# Nanobody design against a phage gp6-like head-tail connector protein

Target, a phage gp6-like head-tail connector protein from Bacilli: MAEFITASELADELHIDQTPEELATLGALIKDASAIVRGSISPDLTEADALVKAPEQFNRLVGSVATSLYYDRALTNGFSHGQMIILQQITGIVKGGA

Starting nanobody (VHH): QVQLVESGGGLVQAGGSLRLSCAASGYTDSIYAMGWFRQAPGKEREGVAAMFLRVGLALYADSVKGRFTISRDKGKNTVYLQMDSLKPEDTATYYCAALDLSRGPGPYVHWGQGTQVTVSS

Predicted complex (target, then binder):
Amino acid sequence: MAEFITASELADELHIDQTPEELATLGALIKDASAIVRGSISPDLTEADALVKAPEQFNRLVGSVATSLYYDRALTNGFSHGQMIILQQITGIVKGGA
Amino acid sequence: QVQLVESGGGLVQAGGSLRLSCAASGYTDSIYAMGWFRQAPGKEREGVAAMFLRVGLALYADSVKGRFTISRDKGKNTVYLQMDSLKPEDTATYYCAALDLSRGPGPYVHWGQGTQVTVSS
Repeated sequence: MAEFITASELADELHIDQTPEELATLGALIKDASAIVRGSISPDLTEADALVKAPEQFNRLVGSVATSLYYDRALTNGFSHGQMIILQQITGIVKGGA
Repeated sequence: QVQLVESGGGLVQAGGSLRLSCAASGYTDSIYAMGWFRQAPGKEREGVAAMFLRVGLALYADSVKGRFTISRDKGKNTVYLQMDSLKPEDTATYYCAALDLSRGPGPYVHWGQGTQVTVSS
């Protein structure tokens, strides 16, 4: 099973220097992104359940939302079209019994 | 069919506080975030704070973090913006806005009419 995205992996993807400060920031944003994604599907959906049911889609969406938060801390643009597509895919998997 | 109504703006001295309210009404079941934006004359509208309602997660622009607090009434679609340690630079028209999953991907699609905040020196 895919492991959950880490701050170090996200920093590498974004070409961000991995100082302790940046890693702490990215870690917090990953936690926020996970909460936003799971809360947009169901208030009861845990991170563990999402990783079991839709590991690749959940990791991809969390990484994407954390990236949005890094550059737009108030998330003023909402979800992008691509983020909404993945969110709807996860919703179908989770609520459809997969 | 979603309506947002802001209140609580006004004139305040620097260092003072104001509390803005935004009440959402109408067909609100698919609203997943409510936020505050502001626009000063001659400037672009900027995001100030947002609340993801289902999880209670608050987000802030760096310029207001530590001074402003977004909150909500449990059981209602009402959000508040507590603005403390106000500066003249916070002077703007403040708008409430909402994200709506039923309207497709962002941006914010529901907007209030705005409330004026003026911070004097």

The site combined a helical stretch of the target (D32, A35, I36, G39 and S40), the loop from R73 to S80, and nearby residues including L69 and M84. In the starting design, the nanobody's CDR2 lay against the helical stretch and the beginning of the loop. CDR3 covered the rest of the loop and reached M84, while CDR1 touched F79 and framework residue F37 rested on target T76.

Residues are numbered sequentially along each chain, without an antibody numbering scheme, and all mutations were in the nanobody. Structures and effects on binding were computed rather than measured.

## Around target F79

Y32->I, in CDR1, was predicted to be helpful. Isoleucine kept the tyrosine's contact with target F79, and nanobody L101 now reached that ring too. The smaller side chain may have let the two loops settle around it, although the contacts changed little. This mutant became the best design so far.

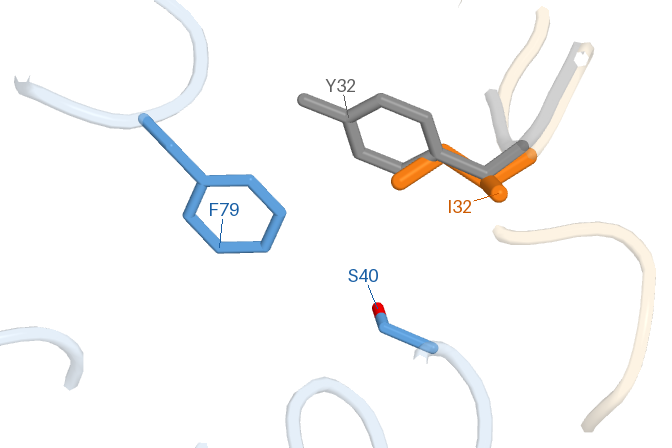
Y32->I beside target S40 and F79, with the old side chain in gray, the new one in orange and target residues in blue. These views use one predicted model apiece and draw its polar contacts as dashes; a bond that most other predictions lack is treated as absent in the text.

V55->P/P107->Q gave a large predicted gain. In CDR2, proline sat against target A35 as valine had. In CDR3, P107 had only grazed target N77, whereas glutamine hydrogen-bonded to the backbone of N77 and F79. Nanobody I32 and R54 also picked up target S40 and P43, respectively, while nanobody P105 drew away from H81 and M84. The new hydrogen bonds are a plausible cause, but neither mutation was tested alone. Both were carried forward.

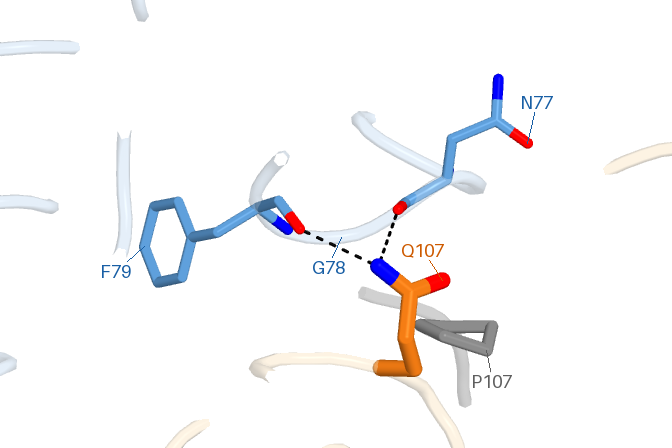
P107->Q with target N77, G78 and F79.

P105->I/Y108->T, both in CDR3, was predicted to be very harmful, and the mutant could not be placed reliably on the target. P105 had only brushed target F79 and M84, but Y108 had rested on T76. Losing that broad aromatic surface may have mattered, as may the change in loop stiffness. The pair was discarded.

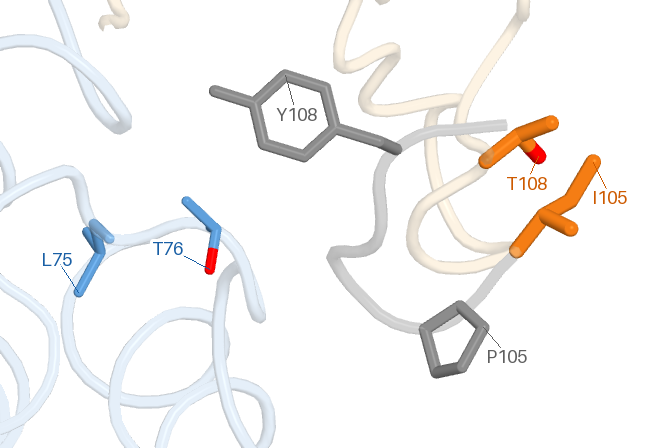
P105->I/Y108->T laid onto the earlier design's pose, with target L75 and T76.

## CDR2 and the target's helical face

L57->P/L59->W/L99->Y was predicted to diminish binding sharply and was dropped. In CDR2, L57 had lain against target D32 and I36, and L59 against L69 and A74; L99 in CDR3 had just reached G78. No dependable complex emerged, so the cause is uncertain, though proline could distort the backbone and the larger rings could crowd the site.

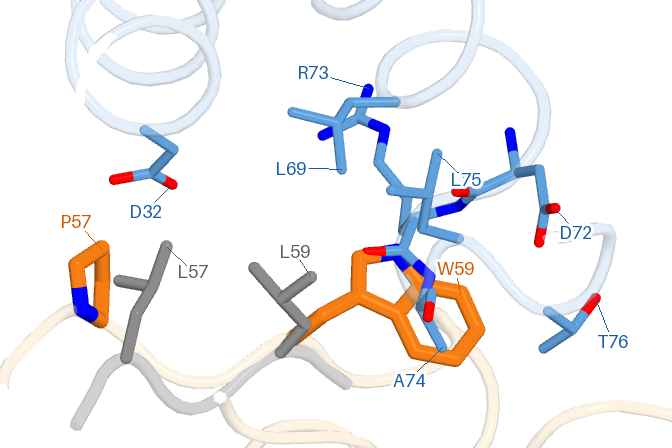
L59->W and L57->P laid onto the earlier design's pose, with target D32, L69 and D72 through T76.

A large predicted loss also followed R54->F/L59->A, again without a trustworthy structure. R54 had hydrogen-bonded to the backbone of target G39 and lain against G39 and P43. A phenylalanine side chain cannot donate that bond, and alanine would cover less of target L69 and A74 than leucine did. Neither mutation was kept.

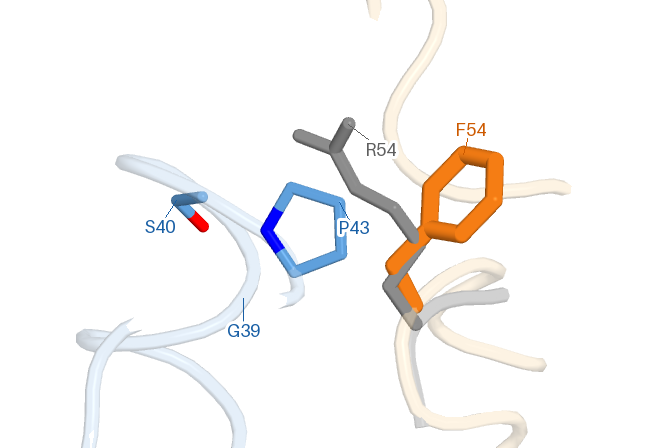
R54->F near target G39, S40 and P43.

P55->I/L57->R/Q107->Y was predicted to be strongly deleterious and was rejected. I55 added target I36 to its contact with A35, while R57 formed a salt bridge with target D32 but let go of I36. Y107 lost the glutamine's hydrogen bonds, and nanobody R54 no longer nestled against target G39 and P43. An exposed salt bridge competes with water, and this one apparently could not offset the other changes.

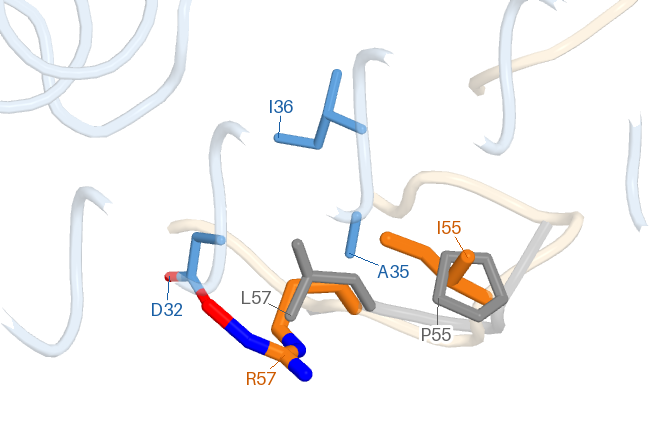
L57->R and P55->I with target D32, A35 and I36.

## CDR3 and the target's central loop

L99->I was predicted to be neutral. Either isomer only skimmed target G78, so the exact shape seemed to matter little, even though nanobody L101 lost its contact with F79. The best design so far kept its leucine.

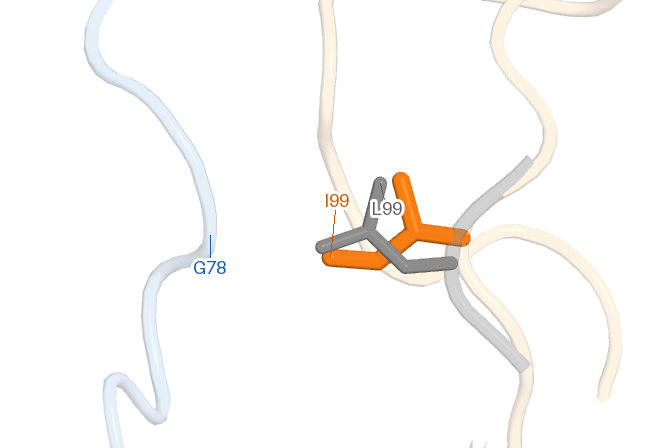
L99->I next to target G78.

R103->K/P105->M/Q107->K, all in CDR3, was predicted to boost binding. Neither residue at 103 touched the target consistently, and M105 made only glancing contact with target F79, H81 and M84, much like the proline. K107 preserved the hydrogen bonds to the backbone of target N77 and F79, as suits a long, flexible donor. These similar contacts do not explain the gain. The triple mutant became the best design so far.

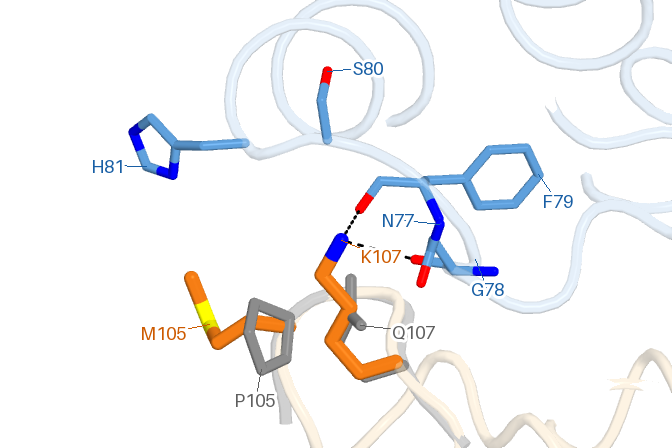
Q107->K and P105->M along target N77 through H81.

L59->D/G106->T/Y108->W brought a severe predicted loss and no reliable placement, and was set aside. Aspartate put a charge where leucine had met nonpolar target L69 and A74, and tryptophan enlarged the ring that had lain on T76. G106 had made a backbone-to-backbone hydrogen bond with target F79, a close approach that a branched side chain might obstruct.

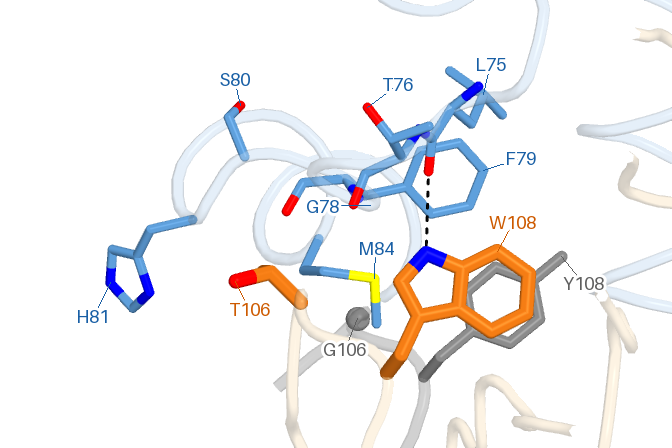
G106->T and Y108->W with target L75, T76, G78 through H81, and M84.

A50->E/K107->T was predicted to be harmful. In CDR2, A50 had scarcely reached target A74, whereas glutamate hydrogen-bonded to the backbone of L75 and pressed against L75 and T76. Nanobody R54 also gained target S42. The short T107, however, lost the lysine's hydrogen bonds and only grazed N77 and G78. That loss, or the cost of burying glutamate, may have outweighed the new contacts. The mutant was not adopted.

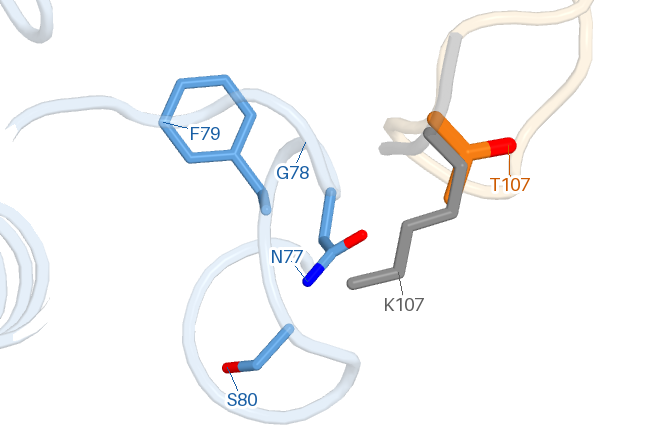
K107->T with target N77, G78, F79 and S80.

I32->V/L99->M was predicted to be harmless but no improvement, so it was not retained. Valine kept target S40 and lost F79, while the longer methionine reached F79 from position 99. Nanobody L101 lost target L87. One contact with the F79 ring may simply have replaced another.

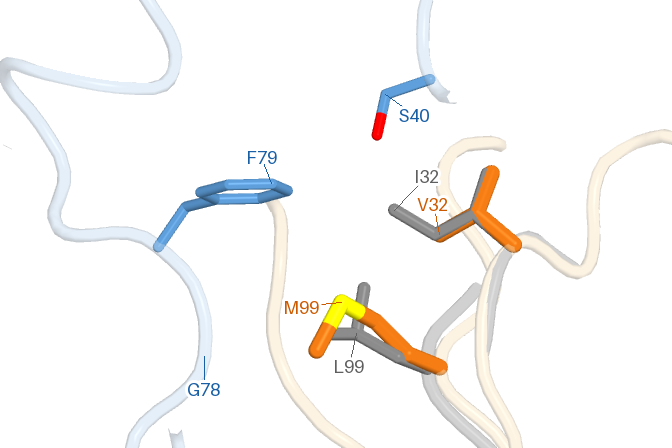
I32->V and L99->M around target S40, G78 and F79.

## Hydrophobic patches across the site

I32->L/F52->S/L57->F was predicted to be highly deleterious and was discarded. L32 and F57 kept their predecessors' partners, but serine gave up the hold that F52, in CDR2, had on target I36 and L75. Nanobody R54 also lost target P43, and L101 lost L87. Uncovering the greasy I36 and L75 patch is the most evident explanation, though it was not isolated.

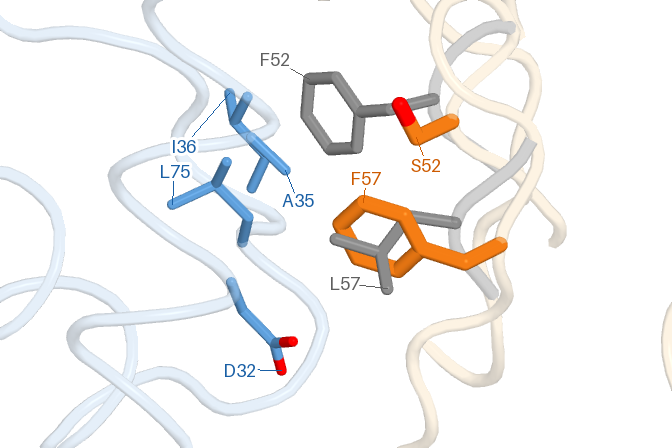
L57->F and F52->S with target D32, A35, I36 and L75.

L57->F/L99->I/L101->Y was predicted to diminish binding greatly and was also dropped. L101 had spanned target S40, F79, M84 and L87. Tyrosine kept the last two, but left S40 and F79 for Q88 and T91, hydrogen-bonding to T91. F57 and I99 kept the old partners. Nanobody P55 lost target A35, while F52 gained F79 and L59 gained L75. Since L99->I alone had been neutral, one or both new rings probably fitted poorly.

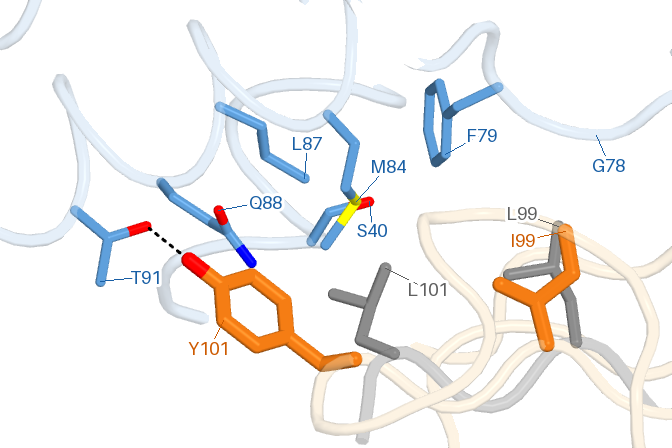
L101->Y and L99->I with target S40, G78, F79, M84, L87, Q88 and T91.

L99->E on its own produced a large predicted loss, so leucine stayed. Glutamate touched target G78 and F79 only lightly and found no hydrogen-bond partner on the target. Given that isoleucine and methionine had been tolerated, the likely problem was a negative charge partly shielded from water. Even a position with little contact could be sensitive to chemistry.

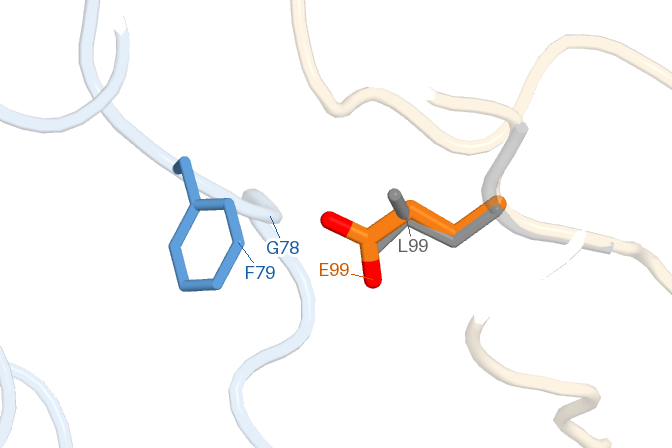
L99->E beside target G78 and F79.

R54->G/L57->A/G106->N was predicted to be very harmful and was rejected, with no credible complex to inspect. It removed the arginine that had engaged target G39 and P43, shortened the leucine over D32 and I36, and added a side chain where glycine had bonded to the F79 backbone. Any of these could have contributed.

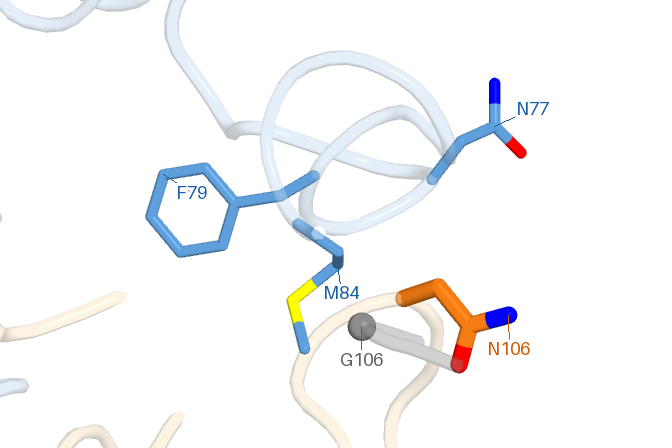
G106->N near target N77, F79 and M84.

I32->Y, which restored the starting residue, was predicted to be neutral, and isoleucine was retained. Tyrosine kept target S40 and F79, added I36 and G39, and hydrogen-bonded to the backbone of I36 and S40. Nanobody L99 gained target F79, while L101 lost L87. Isoleucine's earlier advantage therefore seemed to depend on the surrounding sequence.

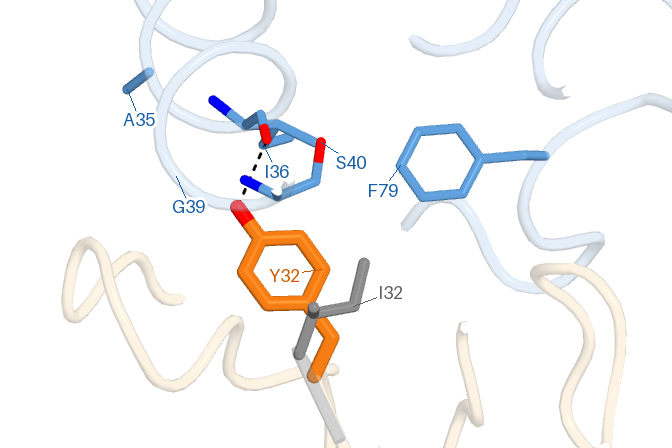
I32->Y with target A35, I36, G39, S40 and F79.

R54->Y/L57->F/G106->L was predicted to be strongly deleterious and was not kept. Rings replaced the arginine at target G39 and P43 and the leucine at D32 and I36, and leucine added bulk beside the F79 backbone. Crowding is plausible, but the modelled placement was too uncertain to show it.

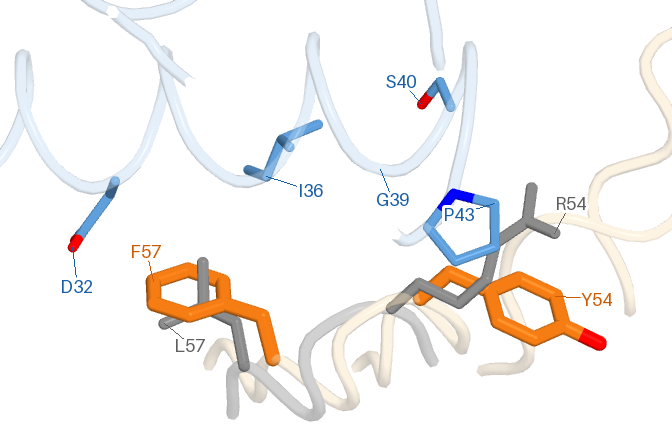
R54->Y and L57->F with target D32, I36, G39, S40 and P43.

A50->S/L57->K/L101->W led to a large predicted loss and was discarded. S50 hydrogen-bonded to the backbone of target A74, and nanobody F52 gained target F79. Like arginine before it, K57 formed a salt bridge with D32 and lost I36. W101 kept only M84 of the leucine's partners. The added polar bonds apparently did not make up for the lost hydrophobic fit.

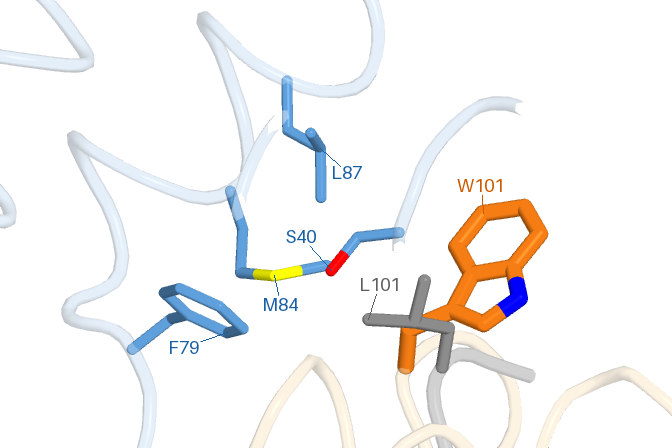
L101->W with target S40, F79, M84 and L87.

## The resulting interface

The best design overall carried Y32->I/V55->P/R103->K/P105->M/P107->K. It had a confidently modelled interface and a large predicted gain over the start.

Final nanobody: QVQLVESGGGLVQAGGSLRLSCAASGYTDSIIAMGWFRQAPGKEREGVAAMFLRPGLALYADSVKGRFTISRDKGKNTVYLQMDSLKPEDTATYYCAALDLSKGMGKYVHWGQGTQVTVSS

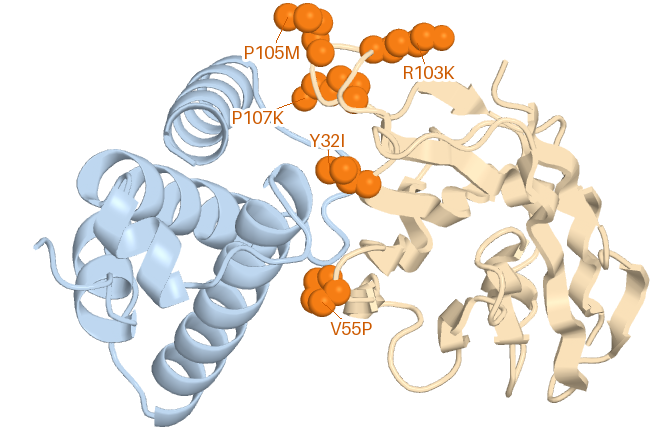
The whole final complex, with the target in pale blue, the nanobody in pale orange and side chains that differ from the start as orange spheres.

The predictions favor close-fitting hydrophobic side chains over the target's nonpolar patches. Nanobody F52 covered target I36 and L75, L57 covered D32 and I36, L59 covered L69 and A74, and L101 spanned S40, F79, M84 and L87. P55 sat on target A35, and nanobody F37 and Y108 flanked T76. Position 32, by target S40 and F79, accepted isoleucine, valine or tyrosine in the later designs.

They also favor hydrogen bonds to the target's backbone: from arginine at 54 to G39, from a long donor such as lysine or glutamine at 107 to N77 and F79, and between the backbones of nanobody G106 and target F79.

The clearest thing to avoid is a negative charge at 99, where an aliphatic side chain or methionine was tolerated. The predictions also discourage shrinking F52, replacing L59, putting large rings at 101, adding a side chain at 106, or trading the I36 contact at 57 for a salt bridge with D32. Those cautions are less certain, because each mutation was tested only alongside others.